The target, aspartate dehydrogenase domain-containing protein: MWGVHDIHSMAKRGSLTGLALTMKFHPDSLKLVGELERKLMEVKEKEGEQVLYEGPLRPLCSLAPNNVNTMACAALAGFTVGFDKTQATLISNKMLHAHIVEIVVYGPDKGDLGRFSVTTQRVNPSAPGAVTGQATFMSFLNSMLEAGGKTNGFHFC

The starting design, a 66-residue minibinder: SNLERKIVRWDDGAVQKFTVDREKKQVTPDPLSVDPDDPKYPLDRRRLEAILEAAREDGYRIIYEN

Computed backbone of the complex, before any changes:
């Protein structure tokens, strides 16, 4: 209802004004490259939530290849905001036994009802170090994004 | 099994929470999403009704907790 499908519906109706994606994992479940890999090694043994990245979504896609699937789905669903304006946060927490994805959608003013935001949280129980086939799925979604940018009318997640 | 929740936050601080079952196409509003004794009840009730109408338009059934 108000997950990826809802984001897409709001964007088609011109209702979507902002989007933020947060992903939380146990450090053993993260496969990062470059600067984020080095930061993960610095913080992976620390207690509590450790923010590895906070910023636009696009630069994160190349640094966190196992998480691109979720990032691509959010960006496709919110095409009026897009990859460059979607905010992303990546968090390491060594106490997690789940993968957590949160999507915050900032809606337009609903007149006398007011302004609102919607947080959709998905919690997938997972042992530390558990990895899904997200890399394969992400490769598929990246292909769809490139084709969609070429106006072939590919679906939006 | 996957757990999905939706939390709607309004500018005046009102919060309305929902549990979503995408497989069964069911939405369950948290009973605390509106309070008849709150002065904002007429507004919060209208907010809830608008959200639930959107859910029904998307094919969801509304399931209420006792």
């Amino acid at each position: 209802m108000w997950g990826v499908h809802d984001i897409h519906s709001m964007a088609k109706r011109g209702s979507l004004t902002g989007l933020a994606l947060t992903m939380k994992f146990h450090p053993d479940s993260l496969k990062l490259v470059g600067e984020l890999e080095r930061k993960l090694m610095e913080v992976k043994e620390k207690e509590g939530e450790q923010v590895l990245y906070e910023g636009p979504l696009r630069p994160l896609c190349s640094l966190a290849p196992n998480n691109v699937n979720t990032m691509a789905c959010a960006a496709l669903a919110g095409f009026t905001v897009g990859f460059d304006k979607t905010q992303a946060t990546l968090i390491s927490n060594k106490m997690l036994h789940a993968h957590i994805v949160e999507i915050v959608v900032y809606g337009p003013d609903k007149g006398d009802l007011g302004r609102f935001s919607v947080t959709t949280q998905r919690v997938n129980p997972s042992a530390p170090g558990a990895v899904t086939g997200q890399a394969t799925f992400m490769s598929f979604l990246n292909s769809m994004l490139e084709a969609g940018g070429k106006t072939n009318g590919f679906h939006f997640c | 099994s996957n757990l999905e929740r939706k939390i709607v936050r309004w500018d005046d601080g009102a919060v309305q929470k929902f549990t979503v079952d995408r497989e069964k196409k069911q939405v369950t509003p948290d009973p605390l999403s509106v309070d008849p004794d709150d002065p904002k009840y007429p507004l919060d009730r209208r907010r809830l009704e608008a959200i639930l109408e959107a859910a029904r338009e998307d094919g969801y059934r509304i399931i209420y907790e006792n």

The site centered on a target strand running through R115 to R122. The binder's first strand paired with it through backbone hydrogen bonds, while the binder's helix lay against target D112 and L113. The target's N-terminal M1 and W2 bordered the site. All structures and binding outcomes here were computed, and none was measured in an assay.

## Round 1: A54->K

A54->K, when placed in the starting design, favorably shifted predicted binding. On the binder's helix, A54 had made no steady target contact. The lysine lay against target W2 and formed a salt bridge with target D6. Its long hydrocarbon stem and charged tip plausibly suited an aromatic ring beside an acid. This design became the running best.

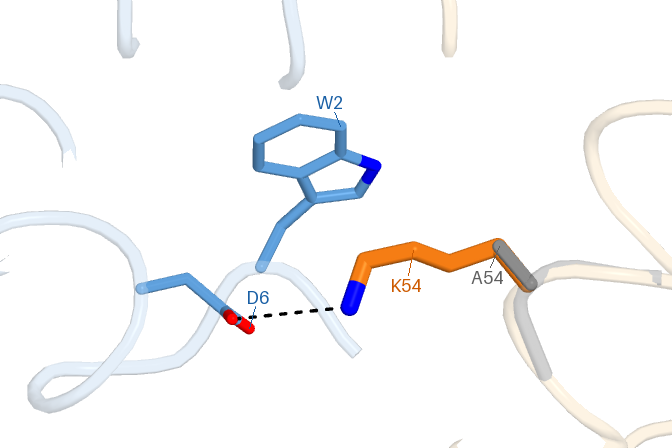
A54->K with target W2 and D6, showing the old side chain in gray, the new one in orange and target residues in blue. The close-ups each come from a single predicted structure, whose polar contacts are dashed; a bond that most other predictions lack is treated as absent in the text.

## Round 2: L43->H and D58->N

The variant with L43->H and D58->N was predicted to be a far worse binder than the running best. Both swaps were in the helix. L43 had rested against target L113, which histidine only grazed. N58 removed a negative charge near target D6, but lost the hydrogen bond to the target's M1 backbone and merely brushed target T151. The pose shifted, and either swap could have been responsible.

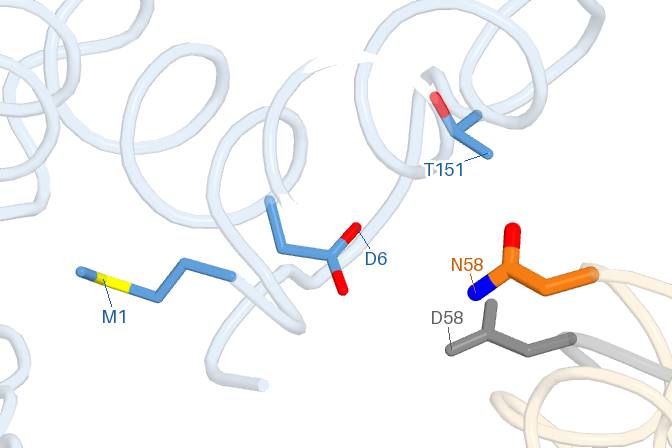
D58->N with target M1, D6 and T151.

## Round 3: R9->M, R46->N and R47->N

Together, R9->M, R46->N and R47->N rendered the binder far less potent in the prediction. R9, on the first strand, had hydrogen-bonded to target S117 and T119. In the helix, R46 had formed a salt bridge with target D112, R47 had bonded to the target's L113 backbone, and both had leaned on L113. The variant could not be placed reliably on the target, so there were no new contacts to interpret.

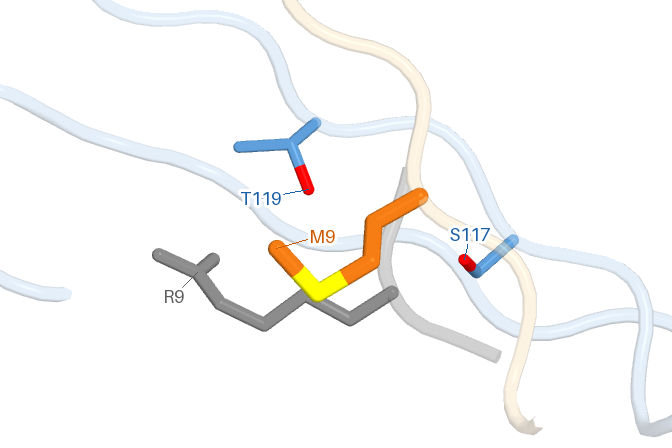
R9->M with target S117 and T119.

## Round 4: S1->K and L43->R

With S1->K and L43->R, predicted binding weakened sharply. The binder's terminal serine had only skimmed target R122, and the lysine found no steady partner. R43 gave up the leucine's contact with target L113 and gained nothing in return. Losing that hydrophobic contact seemed the likelier cause, though the swaps were not separated.

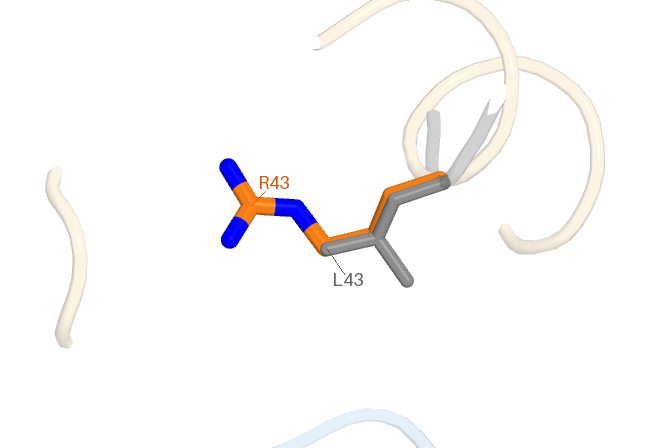
L43->R, with no target residue close enough to be drawn.

## Round 5: L3->F and V8->L

After L3->F and V8->L, the binder was expected to bind much more loosely. On the first strand, L3 had been marginally in touch with target R122, and F3 had no lasting contact. L8 kept the valine's contact with target F116 and added V118 and F156. However, binder V27 came away from target M1, and binder K54 from target W2. The extra bulk may have unsettled the neighboring fit.

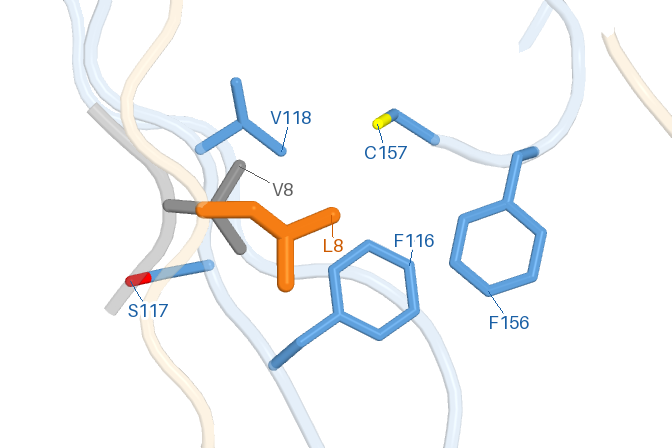
V8->L with target F116, V118 and F156.

## Round 6: E4->R and L43->V

E4->R and L43->V, when placed in the running best, shifted predicted binding very unfavorably. On the first strand, E4 had touched target T120 and F140, and arginine retained only T120. It also put a positive charge near target R122, the glutamate's salt-bridge partner in the starting design. The shorter V43 scarcely reached target L113. Either change could have contributed.

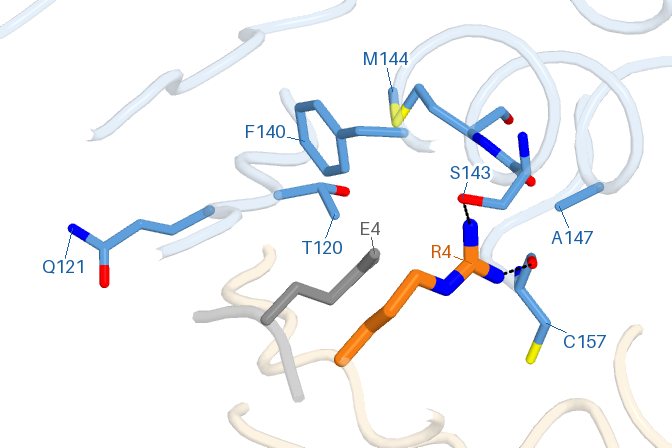
E4->R with target T120 and F140 among the surrounding residues.

## Round 7: R5->S and R22->T

The variant with R5->S and R22->T was modelled as a better binder than the running best. S5 kept the first strand's backbone hydrogen bond to target Q121. In a binder loop, R22 had touched target M144 and, in the starting design, sat close to the like-charged target R122. Threonine only brushed target R122 and S143, while binder E4 settled against R122. Relief of charge repulsion was a plausible explanation, though neither swap was tried alone. Both were carried forward.

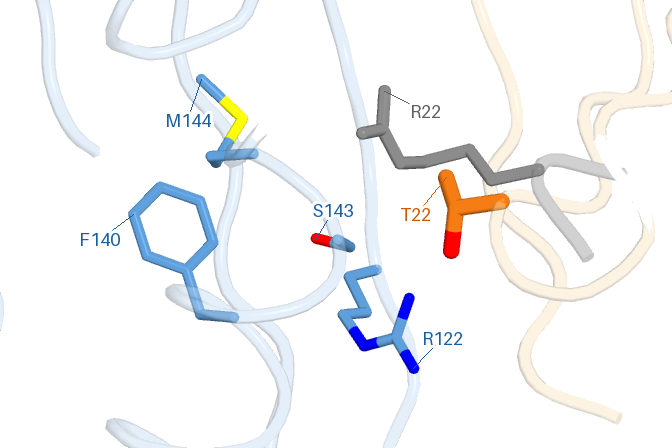
R22->T with target R122, F140, S143 and M144.

## Round 8: K6->L and A55->M

K6->L and A55->M rendered the binder much less potent at binding the target, as modelled. K6, on the first strand, had hydrogen-bonded to target T120 and the M1 backbone. Leucine touched target M1 and V118, but its side chain could make neither bond. In the helix, M55 contacted target M1 just as alanine had. The lost hydrogen bonds offered the simplest explanation, although crowding by methionine remained possible.

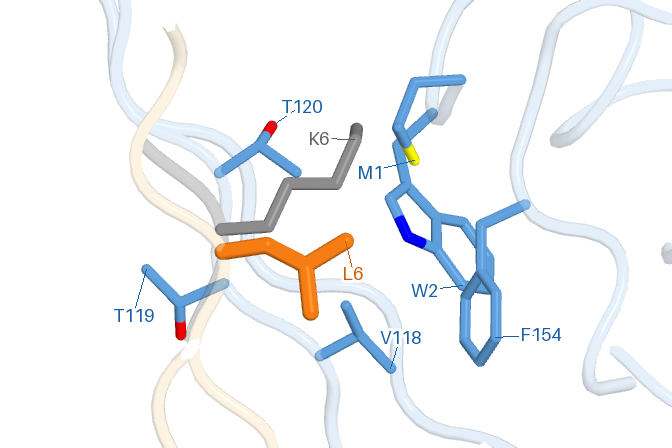
K6->L with target M1, V118 and T120.

## Round 9: S5->R, I7->R and Q16->F

With S5->R, I7->R and Q16->F, predicted binding improved. Position 5 returned to arginine and kept its backbone bond to target Q121. R7 preserved the isoleucine's backbone bond to target T119, lay along that residue and reached target E102 to form a salt bridge. Position 16, on the second strand, had no steady target contact before or after. Binder I51 also came against target F116.

The salt bridge was the most visible gain, but its share could not be isolated. All three swaps entered the running best.

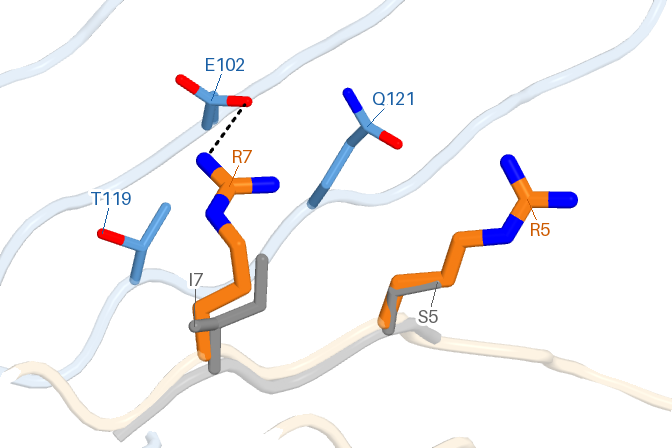
I7->R and S5->R with target E102, T119 and Q121.

## Round 10: R9->N and D11->K

After R9->N and D11->K, the binder was predicted to bind far more loosely. N9 maintained the backbone bond to target S117 and added a hydrogen bond to T119. K11, just past the first strand, kept the aspartate's contacts with target R115. Elsewhere, binder I51 lost target W2 and F116. Replacing an acid with a base beside target R115 may have been costly, but the local contacts did not explain the drop.

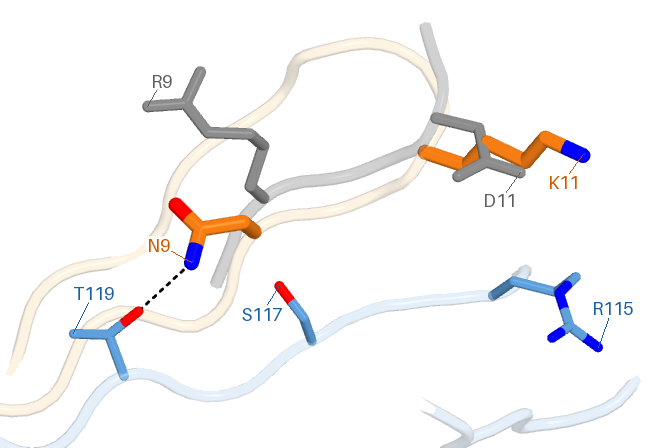
R9->N and D11->K with target R115, S117 and T119.

## Round 11: R7->V, W10->F and K54->L

Introducing R7->V, W10->F and K54->L shifted computed binding strongly for the worse. V7 kept its backbone bond to target T119 but lost the E102 salt bridge. At the end of the first strand, W10 had spanned target K110 and L113 through F116, and the smaller phenylalanine let go of K110 and R115. L54 lost target W2 and D6. With all three positions giving something up, no single cause stood out.

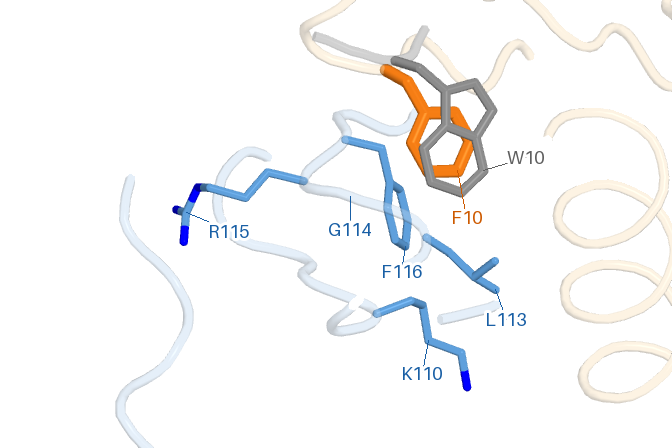
W10->F with target K110, L113, G114, R115 and F116.

## Round 12: K54->S

The K54->S variant was predicted to bind the target far worse than the running best. Serine lost the salt bridge with target D6 and only grazed target M1 and W2. Binder K6, F18 and V20 picked up W2, while binder K6 and V27 lost M1. This lone swap supported round 1, suggesting that position 54 benefited from reach and positive charge, a combination that alanine, leucine and serine all lacked.

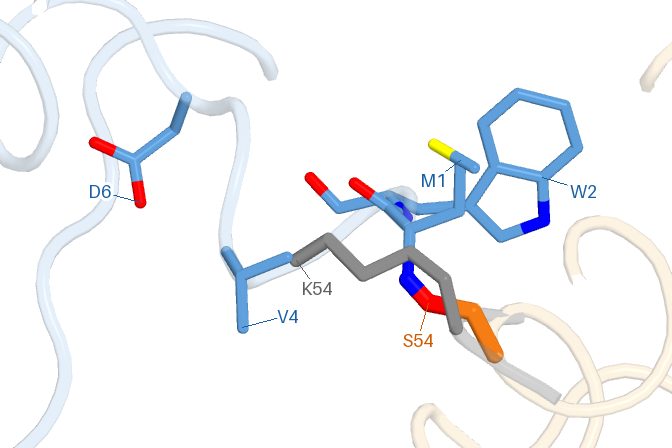
K54->S with target M1, W2, V4 and D6.

## Round 13: L3->N, L43->V and Y60->R

L3->N, L43->V and Y60->R rendered the binder far less potent in the model. Position 3 stayed at the fringe, near target R122, and V43 again fell short of firm contact with target L113. Y60, in the loop after the helix, had rested on target M1, whereas arginine just reached target F156 and C157. The pose moved, and binder K6 and V27 also lost M1. Disruption around M1 or L113 could have accounted for the result.

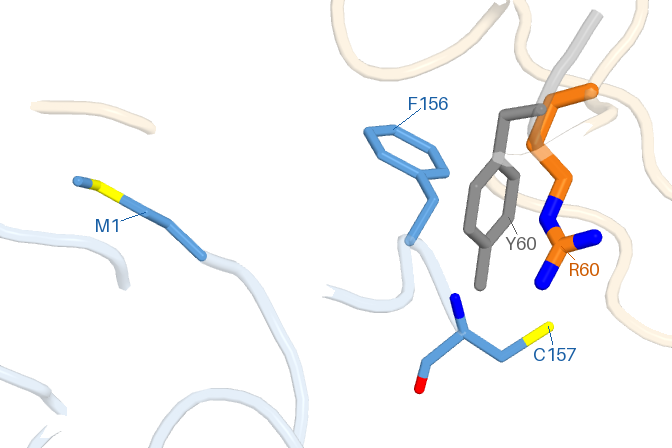
Y60->R with target M1, F156 and C157.

## Round 14: W10->M

With W10->M, computed binding weakened greatly. Methionine held on to target G114 and F116 but lost K110, L113 and R115, and binder I51 slipped off target F116. Like phenylalanine earlier, it covered less of the patch. The broad indole ring, more than hydrophobicity alone, appeared to be what suited this position.

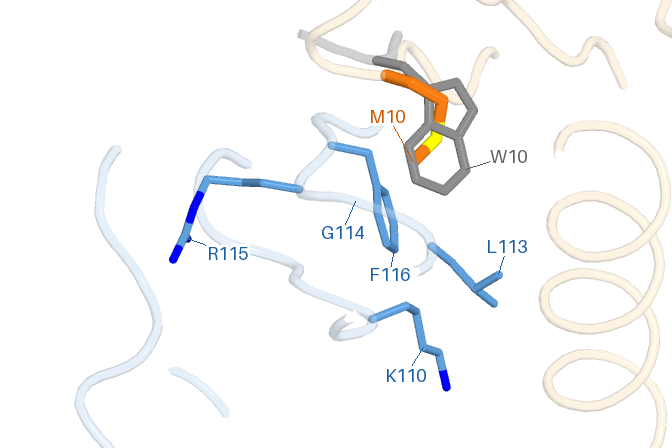
W10->M with target K110, L113, G114, R115 and F116.

## Round 15: R46->M

After R46->M, the binder was expected to bind much less tightly. Methionine still lay against target L113 but could not form the salt bridge with target D112. Binder I51 again lost target F116. Since the L113 contact survived, the result pointed to the arginine's charge, consistent with the uncharged asparagine in round 3.

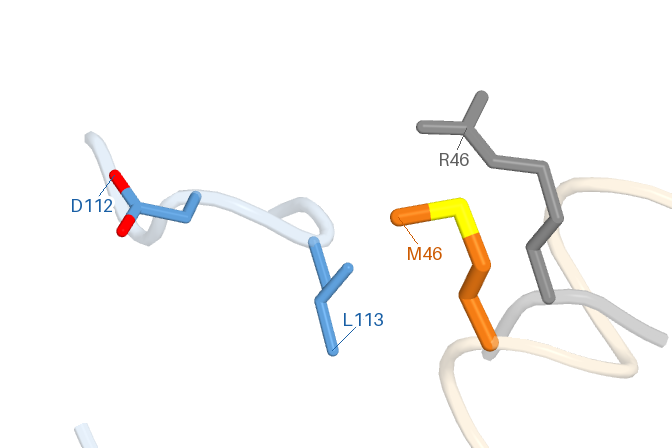
R46->M with target D112 and L113.

## Round 16: E4->Q, T22->V and R47->A

E4->Q, T22->V and R47->A, when placed in the running best, shifted predicted binding very unfavorably. Q4 traded the salt bridge with target R122 for a hydrogen bond to target S143. V22 made contact with target S143 and E146, where threonine had only skimmed R122. A47 lost all of the arginine's hold on target L113. Binder W10 also lost target L113 and G114, and binder D11 lost its backbone bond to target R115. The gains at one end of the site apparently did not offset these losses.

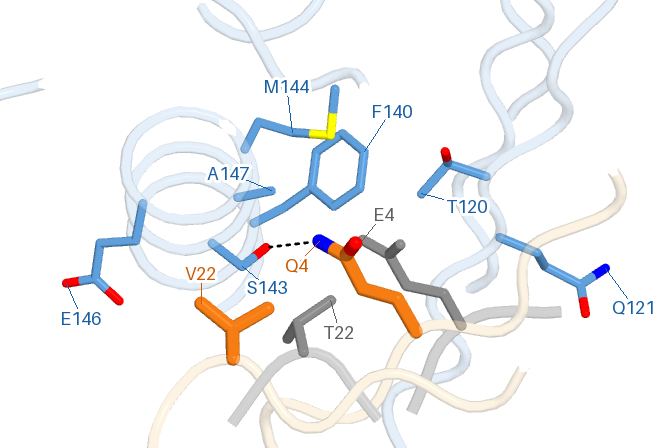
E4->Q and T22->V with target T120, S143 and E146 among the nearby residues.

## The best design and what the target wants

The best design came from round 9 and was predicted to bind far better than the start, with a confidently modelled interface. Its net changes were I7->R, Q16->F, R22->T and A54->K.

Its sequence: SNLERKRVRWDDGAVFKFTVDTEKKQVTPDPLSVDPDDPKYPLDRRRLEAILEKAREDGYRIIYEN

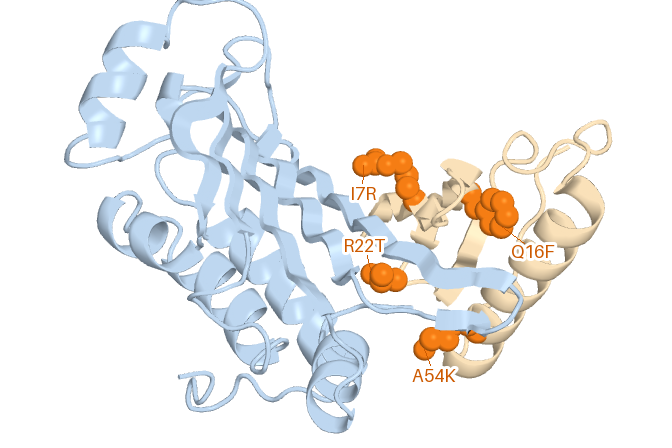
The final complex, with the target in pale blue, the binder in pale orange and the side chains that differ from the start as orange spheres.

The predictions favored a binder strand paired with target R115, S117, T119 and Q121 through the backbones of positions 11, 9, 7 and 5. Single swaps gave the firmest side-chain evidence: a broad tryptophan at 10 over target K110 and L113 through F116, a long basic residue at 46 for target D112, and another at 54 for target W2 and D6.

Combined swaps suggested, less certainly, an acid at 4 for target R122, a hydrogen-bonding lysine at 6 for target M1 and T120, a compact valine at 8 against target F116, and arginine at 7 for target E102. They also supported keeping L43 and R47 against target L113, and D58 and Y60 against target M1.

The predictions argued against shrinking W10, neutralizing salt-bridge partners or loosening the contacts around target M1 and L113, and more tentatively against positive charge at 4, 11 or 22. New contacts did not help in variants that also gave up these anchors.